Student: The site on this DUF3124 domain-containing protein from Deinococcus sonorensis mixes charged side chains with nonpolar ones across its strands and loops. How does a small helical binder cover the greasy parts while giving the charges suitable partners? Here are the sequences.

Target: MPTPLQPADLSAQTLLAAPTRITVDAQPLEARASAWYGTAQGNPNPFIVSVRVQTLDGAPLPAGTQLVTAYLVRGTQASQGRFVLEQNRGPQAAMQEWVSRTRADRTAFPNGAQLQVVALLNTSQGRQLLRVSPDVTVTTPN

Starting binder, 64 residues: MLKLTKDLLEDIARFLRITGKDNGYSPEKVEEVIRRIVRRNKTIPGSYNEAFRYVNKLFKEFVQ

Folding the sequences together gives this model.
């Protein structure tokens, strides 16, 4: 049974001000995200969010780069969820992906909604926010 | 109609990999099905949102 998204511990205003590129150990990082309602056989079908953090030039992600949480912003409302490393791609990988599977809430996140997604990262240089670019459109593959 | 660009392909592949895993298909089977969908479709009908419905339908057909 998936858990619901939680209210964010940061304001939408703070989150929307986050940079879309940060530099860690001389490596520029960006993030991408996707969001959809699950189509798996099983009940209930969860709200799925994928967040990917990557270097711009294909260099390995700096050591210690980990997603703490990510925030979903829609209008003035902000939520956060638990993200799990989907598959560790190893220390030489230029990108890692984390996925959240939460209880569907189609009122909060209807099909076609445009979301801002903001990653909170632990890095060797401290905890930093990284805003996903481009914004994310919620899809419903069923 | 959407052209199957590299960015759209990556989005579709990610969707199918996660969907296939959540439905209990092996990574090898999922990659095989992704290749069939890509080979069959140079363009994908509909809007961006409708494209995922279409490829999910093809995925369900090809895994059977």
């Amino acid at each position: 049974m998936p858990t619901p998204l939680q209210p964010a511990d940061l304001s939408a205003q703070t989150l929307l001000a986050a940079p879309t590129r940060i530099t860690v150990d001389a490596q520029p990082l960006e993030a991408r995200a996707s969001a959809w309602y699950g189509t798996a056989q099983g009940n209930p079908n969860p709200f799925i969010v994928s967040v990917r953090v990557q270097t711009l030039d294909g260099a390995p992600l700096p050591a210690g780069t980990q997603l703490v949480t990510a925030y979903l912003v829609r209008g003035t409302q902000a939520s956060q969820g638990r993200f799990v490393l989907e598959q560790n791609r190893g220390p030489q990988a230029a990108m890692q992906e984390w996925v959240s599977r939460t209880r569907a809430d189609r009122t909060a996140f209807p099909n076609g909604a445009q979301l801002q997604v903001v990653a909170l990262l632990n890095t060797s240089q401290g905890r930093q926010l990284l805003r996903v670019s481009p914004d994310v459109t919620v899809t419903t593959p069923n | 109609m959407l052209k199957l660009t590299k960015d759209l392909l990556e989005d579709i592949a990610r969707f199918l990999r996660i969907t296939g895993k959540d439905n209990g298909y092996s990574p090898e089977k999922v990659e095989e099905v992704i290749r069939r969908i890509v080979r069959r479709n140079k363009t994908i009908p509909g809007s961006y949102n409708e494209a995922f419905r279409y490829v999910n339908k093809l995925f369900k057909e090809f895994v059977q």

Tutor: The binder starts with helix 1 lying over target W36, I48 and nearby charged residues, and helix 3 against the target's stretch from T139 to N142. All the structures and changes in binding here are computed, and none has been checked by measurement.

Student: The first trial is F52→L, in the binder's helix 3, where the phenylalanine rests on target P141. What happens?

Tutor: It ranks better and becomes the best design so far. Leucine still rests on P141, while binder D22 picks up contacts with target A40 and Q41, and binder Y48 loses T139. A smaller side chain may let the helices settle differently, but the contacts offer no clear explanation.

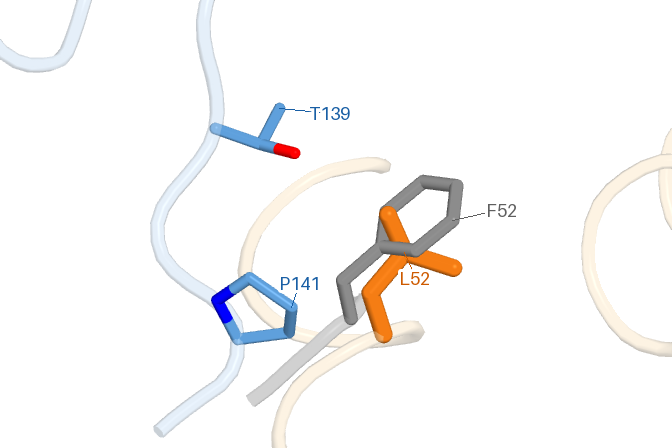
F52→L beside target T139 and P141, with the old side chain gray, the new one orange and target residues blue. In every panel, a dashed line is a polar contact in that particular model; only those that persist from model to model count as bonds in the text.

Student: Next is N23→Y, in helix 1. The asparagine hydrogen-bonds to target T39, and its backbone to Q41. How does tyrosine fare?

Tutor: Predicted affinity falls sharply, and the edit is dropped. The model cannot place this variant reliably, so there are no new contacts to read. A bulky ring probably cannot reproduce the close fit of a small amide against that loop.

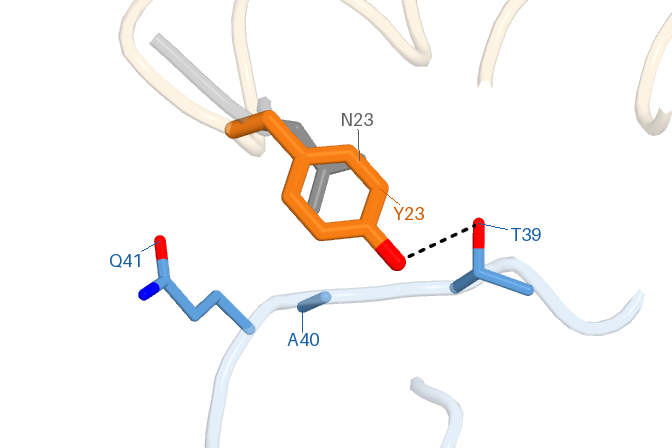
N23→Y with target T39, A40 and Q41.

Student: What about R14→Q? This helix 1 arginine forms a salt bridge with target E97 and also lies against target R52.

Tutor: The modelled interaction gets stronger, and Q14 is carried forward. Glutamine stays against both residues and hydrogen-bonds to target E97 and R89. Binder D7 and E10 gain salt bridges to target R32 and R52, respectively. Removing a positive charge beside R52 likely relieves enough repulsion to outweigh the lost salt bridge.

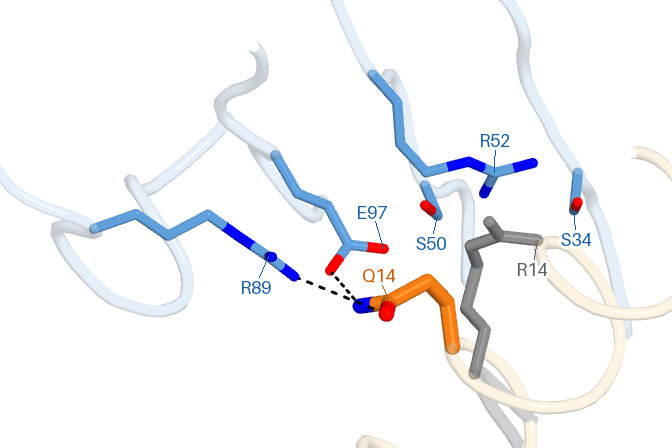
R14→Q among target S34, S50, R52, R89 and E97.

Student: In helix 3, binder R53 leans on target P141. What does R53→W do?

Tutor: The variant is expected to be a weaker binder, so arginine stays. Tryptophan touches both P141 and N142, so the added contact does not account for the result. A flexible, charged side chain may suit this polar end of the target better than a rigid ring.

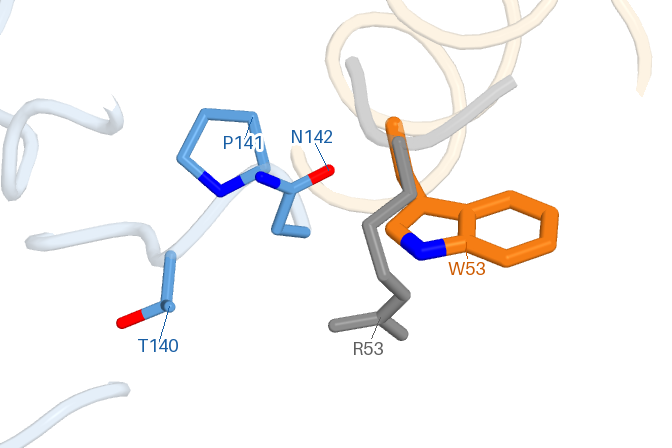
R53→W near target T140, P141 and N142.

Student: Then comes P27→K, in helix 2, where the proline has no lasting contact with the target.

Tutor: The ranking is essentially unchanged, and the edit is not kept. Lysine only grazes target Q87, probably too far out on the rim to matter.

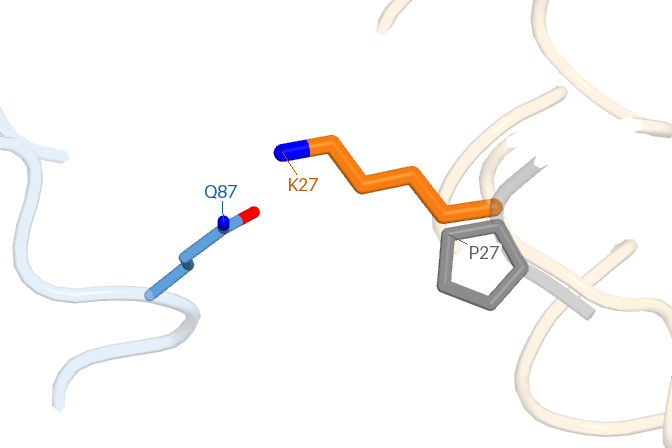
P27→K and target Q87.

Student: Binder D11, in helix 1, makes salt bridges with target R32 and R52. What follows from D11→Y?

Tutor: It is much less likely to bind, by the model, and D11 remains. Tyrosine merely brushes target S34 and T139. Both salt bridges disappear, as does the one from binder E10 to R52. The likely cost is replacing a compact negative charge, well suited to neighbouring arginines, with a large neutral ring.

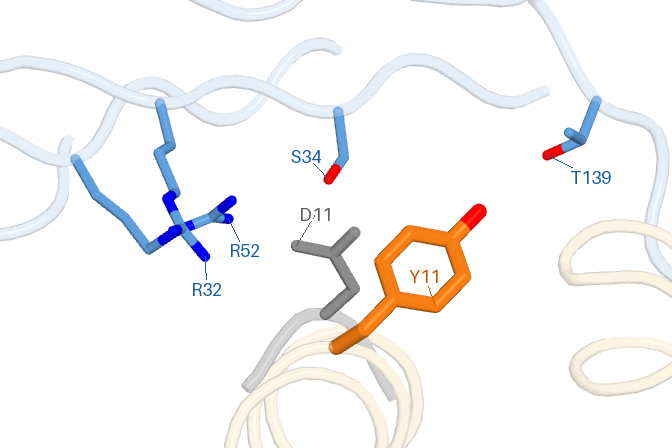
D11→Y with target R32, S34, R52 and T139.

Student: The next trial combines L2→R/I44→L. Both are binder loop positions that make no persistent contact with the target.

Tutor: The pair ranks worse and is set aside. Neither new side chain engages the target, so the contacts leave this unexplained. The binder's own fold might be affected, but neither edit can be singled out.

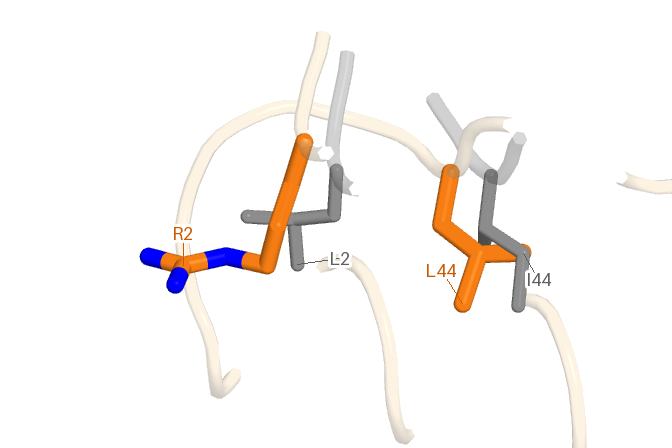
L2→R/I44→L, with no target residue near enough to draw.

Student: How about N49→L? The helix 3 asparagine hydrogen-bonds to target N111 and sits against T139.

Tutor: Predicted affinity holds about level, and N49 is retained. Leucine lies against target G112 and T137 instead. The new nonpolar contact may roughly repay the lost hydrogen bond.

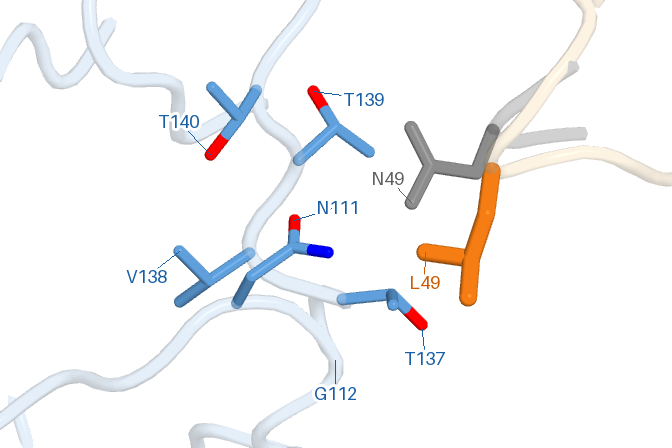
N49→L with target N111, G112 and T137 through T140.

Student: Now D22→I/N23→T, in helix 1. D22 forms a salt bridge with target R101, and N23 hydrogen-bonds to T39 and Q41. What is the prediction?

Tutor: The modelled interaction gets far weaker, and the pair is discarded. No dependable bound arrangement emerges. Losing the charge, altering the hydrogen bonds, or putting two beta-branched residues in a helix could each contribute, and this trial cannot separate them.

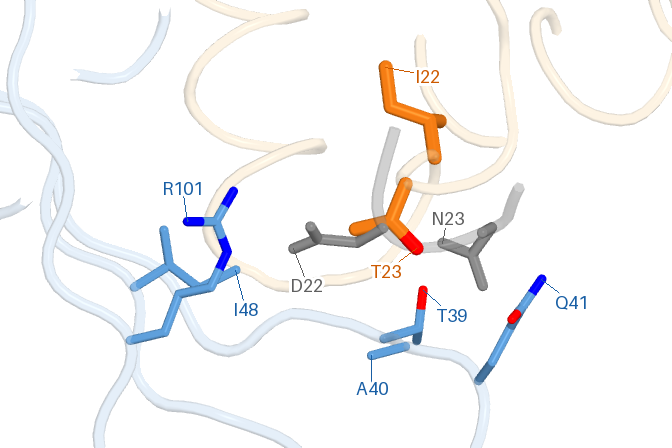
D22→I/N23→T, overlaid on the earlier design's pose, with target T39, A40, Q41, I48 and R101.

Student: And D22→I alone, replacing the aspartate that pairs with target R101?

Tutor: That too ranks far worse and is not adopted. Its position on the target is again uncertain. This edit is enough to produce a large drop, plausibly because isoleucine offers R101 no countercharge. What threonine at 23 would do alone remains unknown.

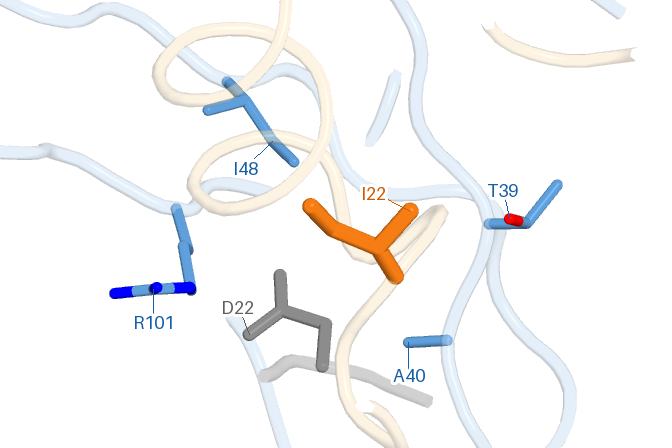
D22→I, overlaid on the earlier design's pose, with target T39, A40, I48 and R101.

Student: Binder I18, in helix 1, nestles against target W36, I48 and V99. How does I18→L compare?

Tutor: Predicted affinity drops steeply, so isoleucine stays. The model finds no trustworthy placement for the variant. Leucine has the same size and similar greasiness but branches one carbon farther from the backbone, which suggests that this patch is sensitive to shape.

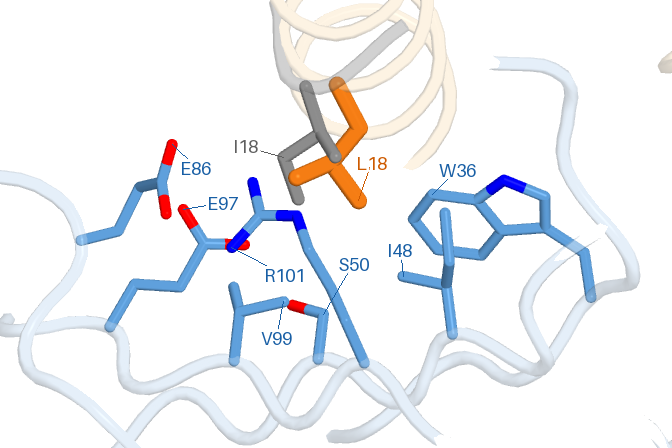
I18→L, overlaid on the earlier design's pose, with target W36, I48, S50, E86, E97, V99 and R101.

Student: What about I18→A, against those same nonpolar target residues?

Tutor: It is expected to be a much weaker binder and is also passed over. There is no reliable complex to inspect, but a methyl group presumably leaves the patch poorly covered. Taken with leucine, this suggests the position needs both isoleucine's bulk and its branching.

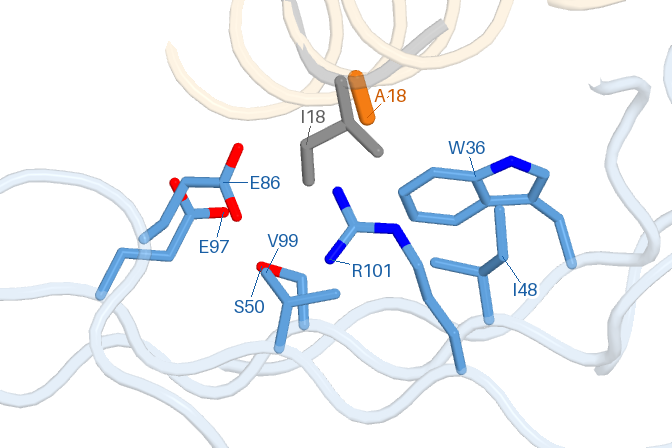
I18→A, overlaid on the earlier design's pose, with target W36, I48, S50, E86, E97, V99 and R101.

Student: Next is K21→R, where the helix 1 lysine forms a salt bridge with target E86.

Tutor: By the model, this variant is less likely to bind, and K21 is kept. Arginine preserves the salt bridge and adds a hydrogen bond to the backbone of E86, so the contacts do not explain the decline. Its broader charged group may be harder to accommodate here.

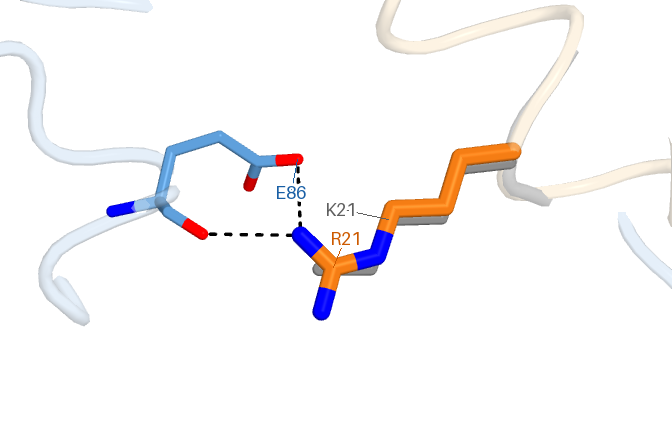
K21→R beside target E86.

Student: Binder Y48, in helix 3, lies against target T139. What comes of Y48→S?

Tutor: It ranks about the same, leaving the best design so far unchanged. Serine makes no consistent target contact. Binder N49 shifts from T139 to T137, and binder K60 gains a hydrogen bond to N142, while helix 1 loses some contact. Either the ring contributes little or these rearrangements offset its loss.

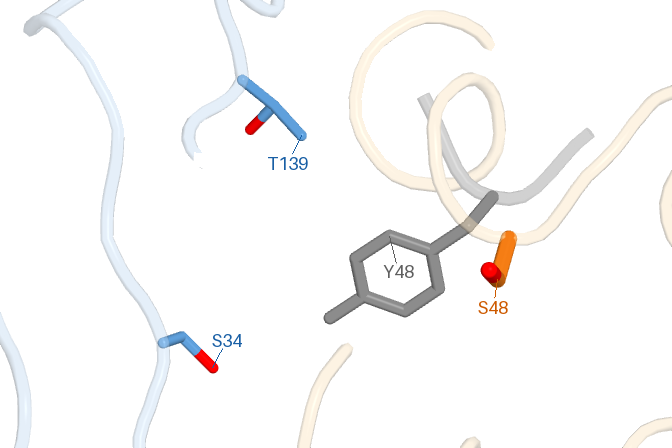
Y48→S with target S34 and T139.

Student: Then N41→H/L52→F. Binder N41 is in a loop with no regular target contact, and L52 rests on target P141. How do they do together?

Tutor: Predicted affinity rises, and both edits enter the best design so far. H41 stays off the target, while F52 covers T139 as well as P141. Binder D11 adds a hydrogen bond to target S34, and Y48 reaches T137, though I18 loses target I48.

The wider coverage by phenylalanine may help, but leucine ranked better in the first trial, before Q14 and H41 were present. The preference could depend on the rest of the binder, or H41 could act indirectly. Neither edit can take the credit alone.

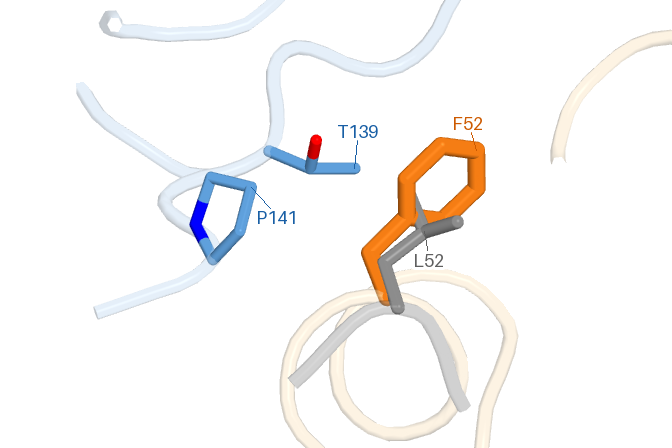
L52→F with target T139 and P141.

Student: What does D22→N do to the helix 1 position that forms the salt bridge with target R101?

Tutor: The modelled interaction becomes much weaker, and aspartate stays. The variant has no well-defined pose. Asparagine keeps nearly the same shape and remains polar, so together with the isoleucine result, this points to the negative charge as what matters.

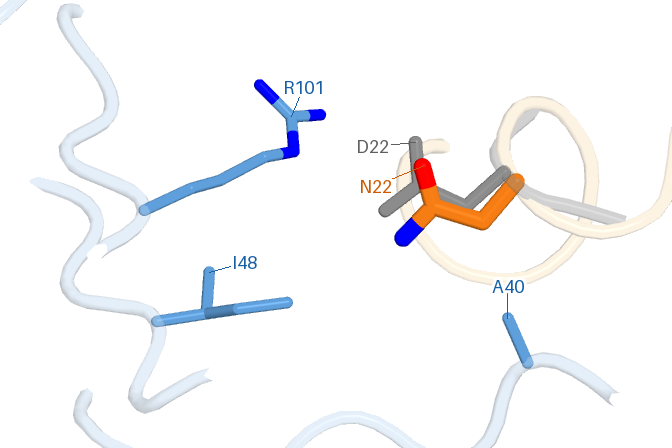
D22→N, overlaid on the earlier design's pose, with target A40, I48 and R101.

Student: Which design comes out best overall?

Tutor: The one from the N41→H/L52→F trial. It ranks far better than the start and has a confidently predicted interface. Since position 52 has returned to phenylalanine, its only net edits are R14→Q/N41→H.

Final binder: MLKLTKDLLEDIAQFLRITGKDNGYSPEKVEEVIRRIVRRHKTIPGSYNEAFRYVNKLFKEFVQ

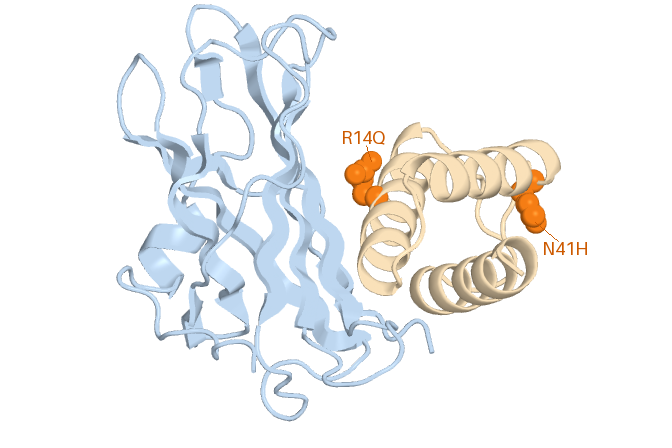
The whole final complex, with the target pale blue, the binder pale orange and side chains that differ from the start as orange spheres.

Student: So what does this target want from a binder?

Tutor: The predictions favor a closely matched helix 1. They call for isoleucine at binder position 18 against target W36 and V99, and aspartates at 11 and 22, the first facing target R32 and R52 and the second facing R101. They prefer a neutral amide at 14 between target R52 and E97, lysine at 21 for E86, and a small polar residue such as asparagine at 23 along the target's T39 to Q41 loop.

Helix 3 appears more forgiving. Positions 48 and 49 each tolerate a very different side chain, and 52 accepts leucine or phenylalanine against target P141.

The predictions argue against removing the charge at 11 or 22, placing arginine at 14 beside target R52, and introducing large rings at 11, 23 or 53. They also warn against assuming that a similar residue will do: I18→L, K21→R and D22→N all lower predicted affinity.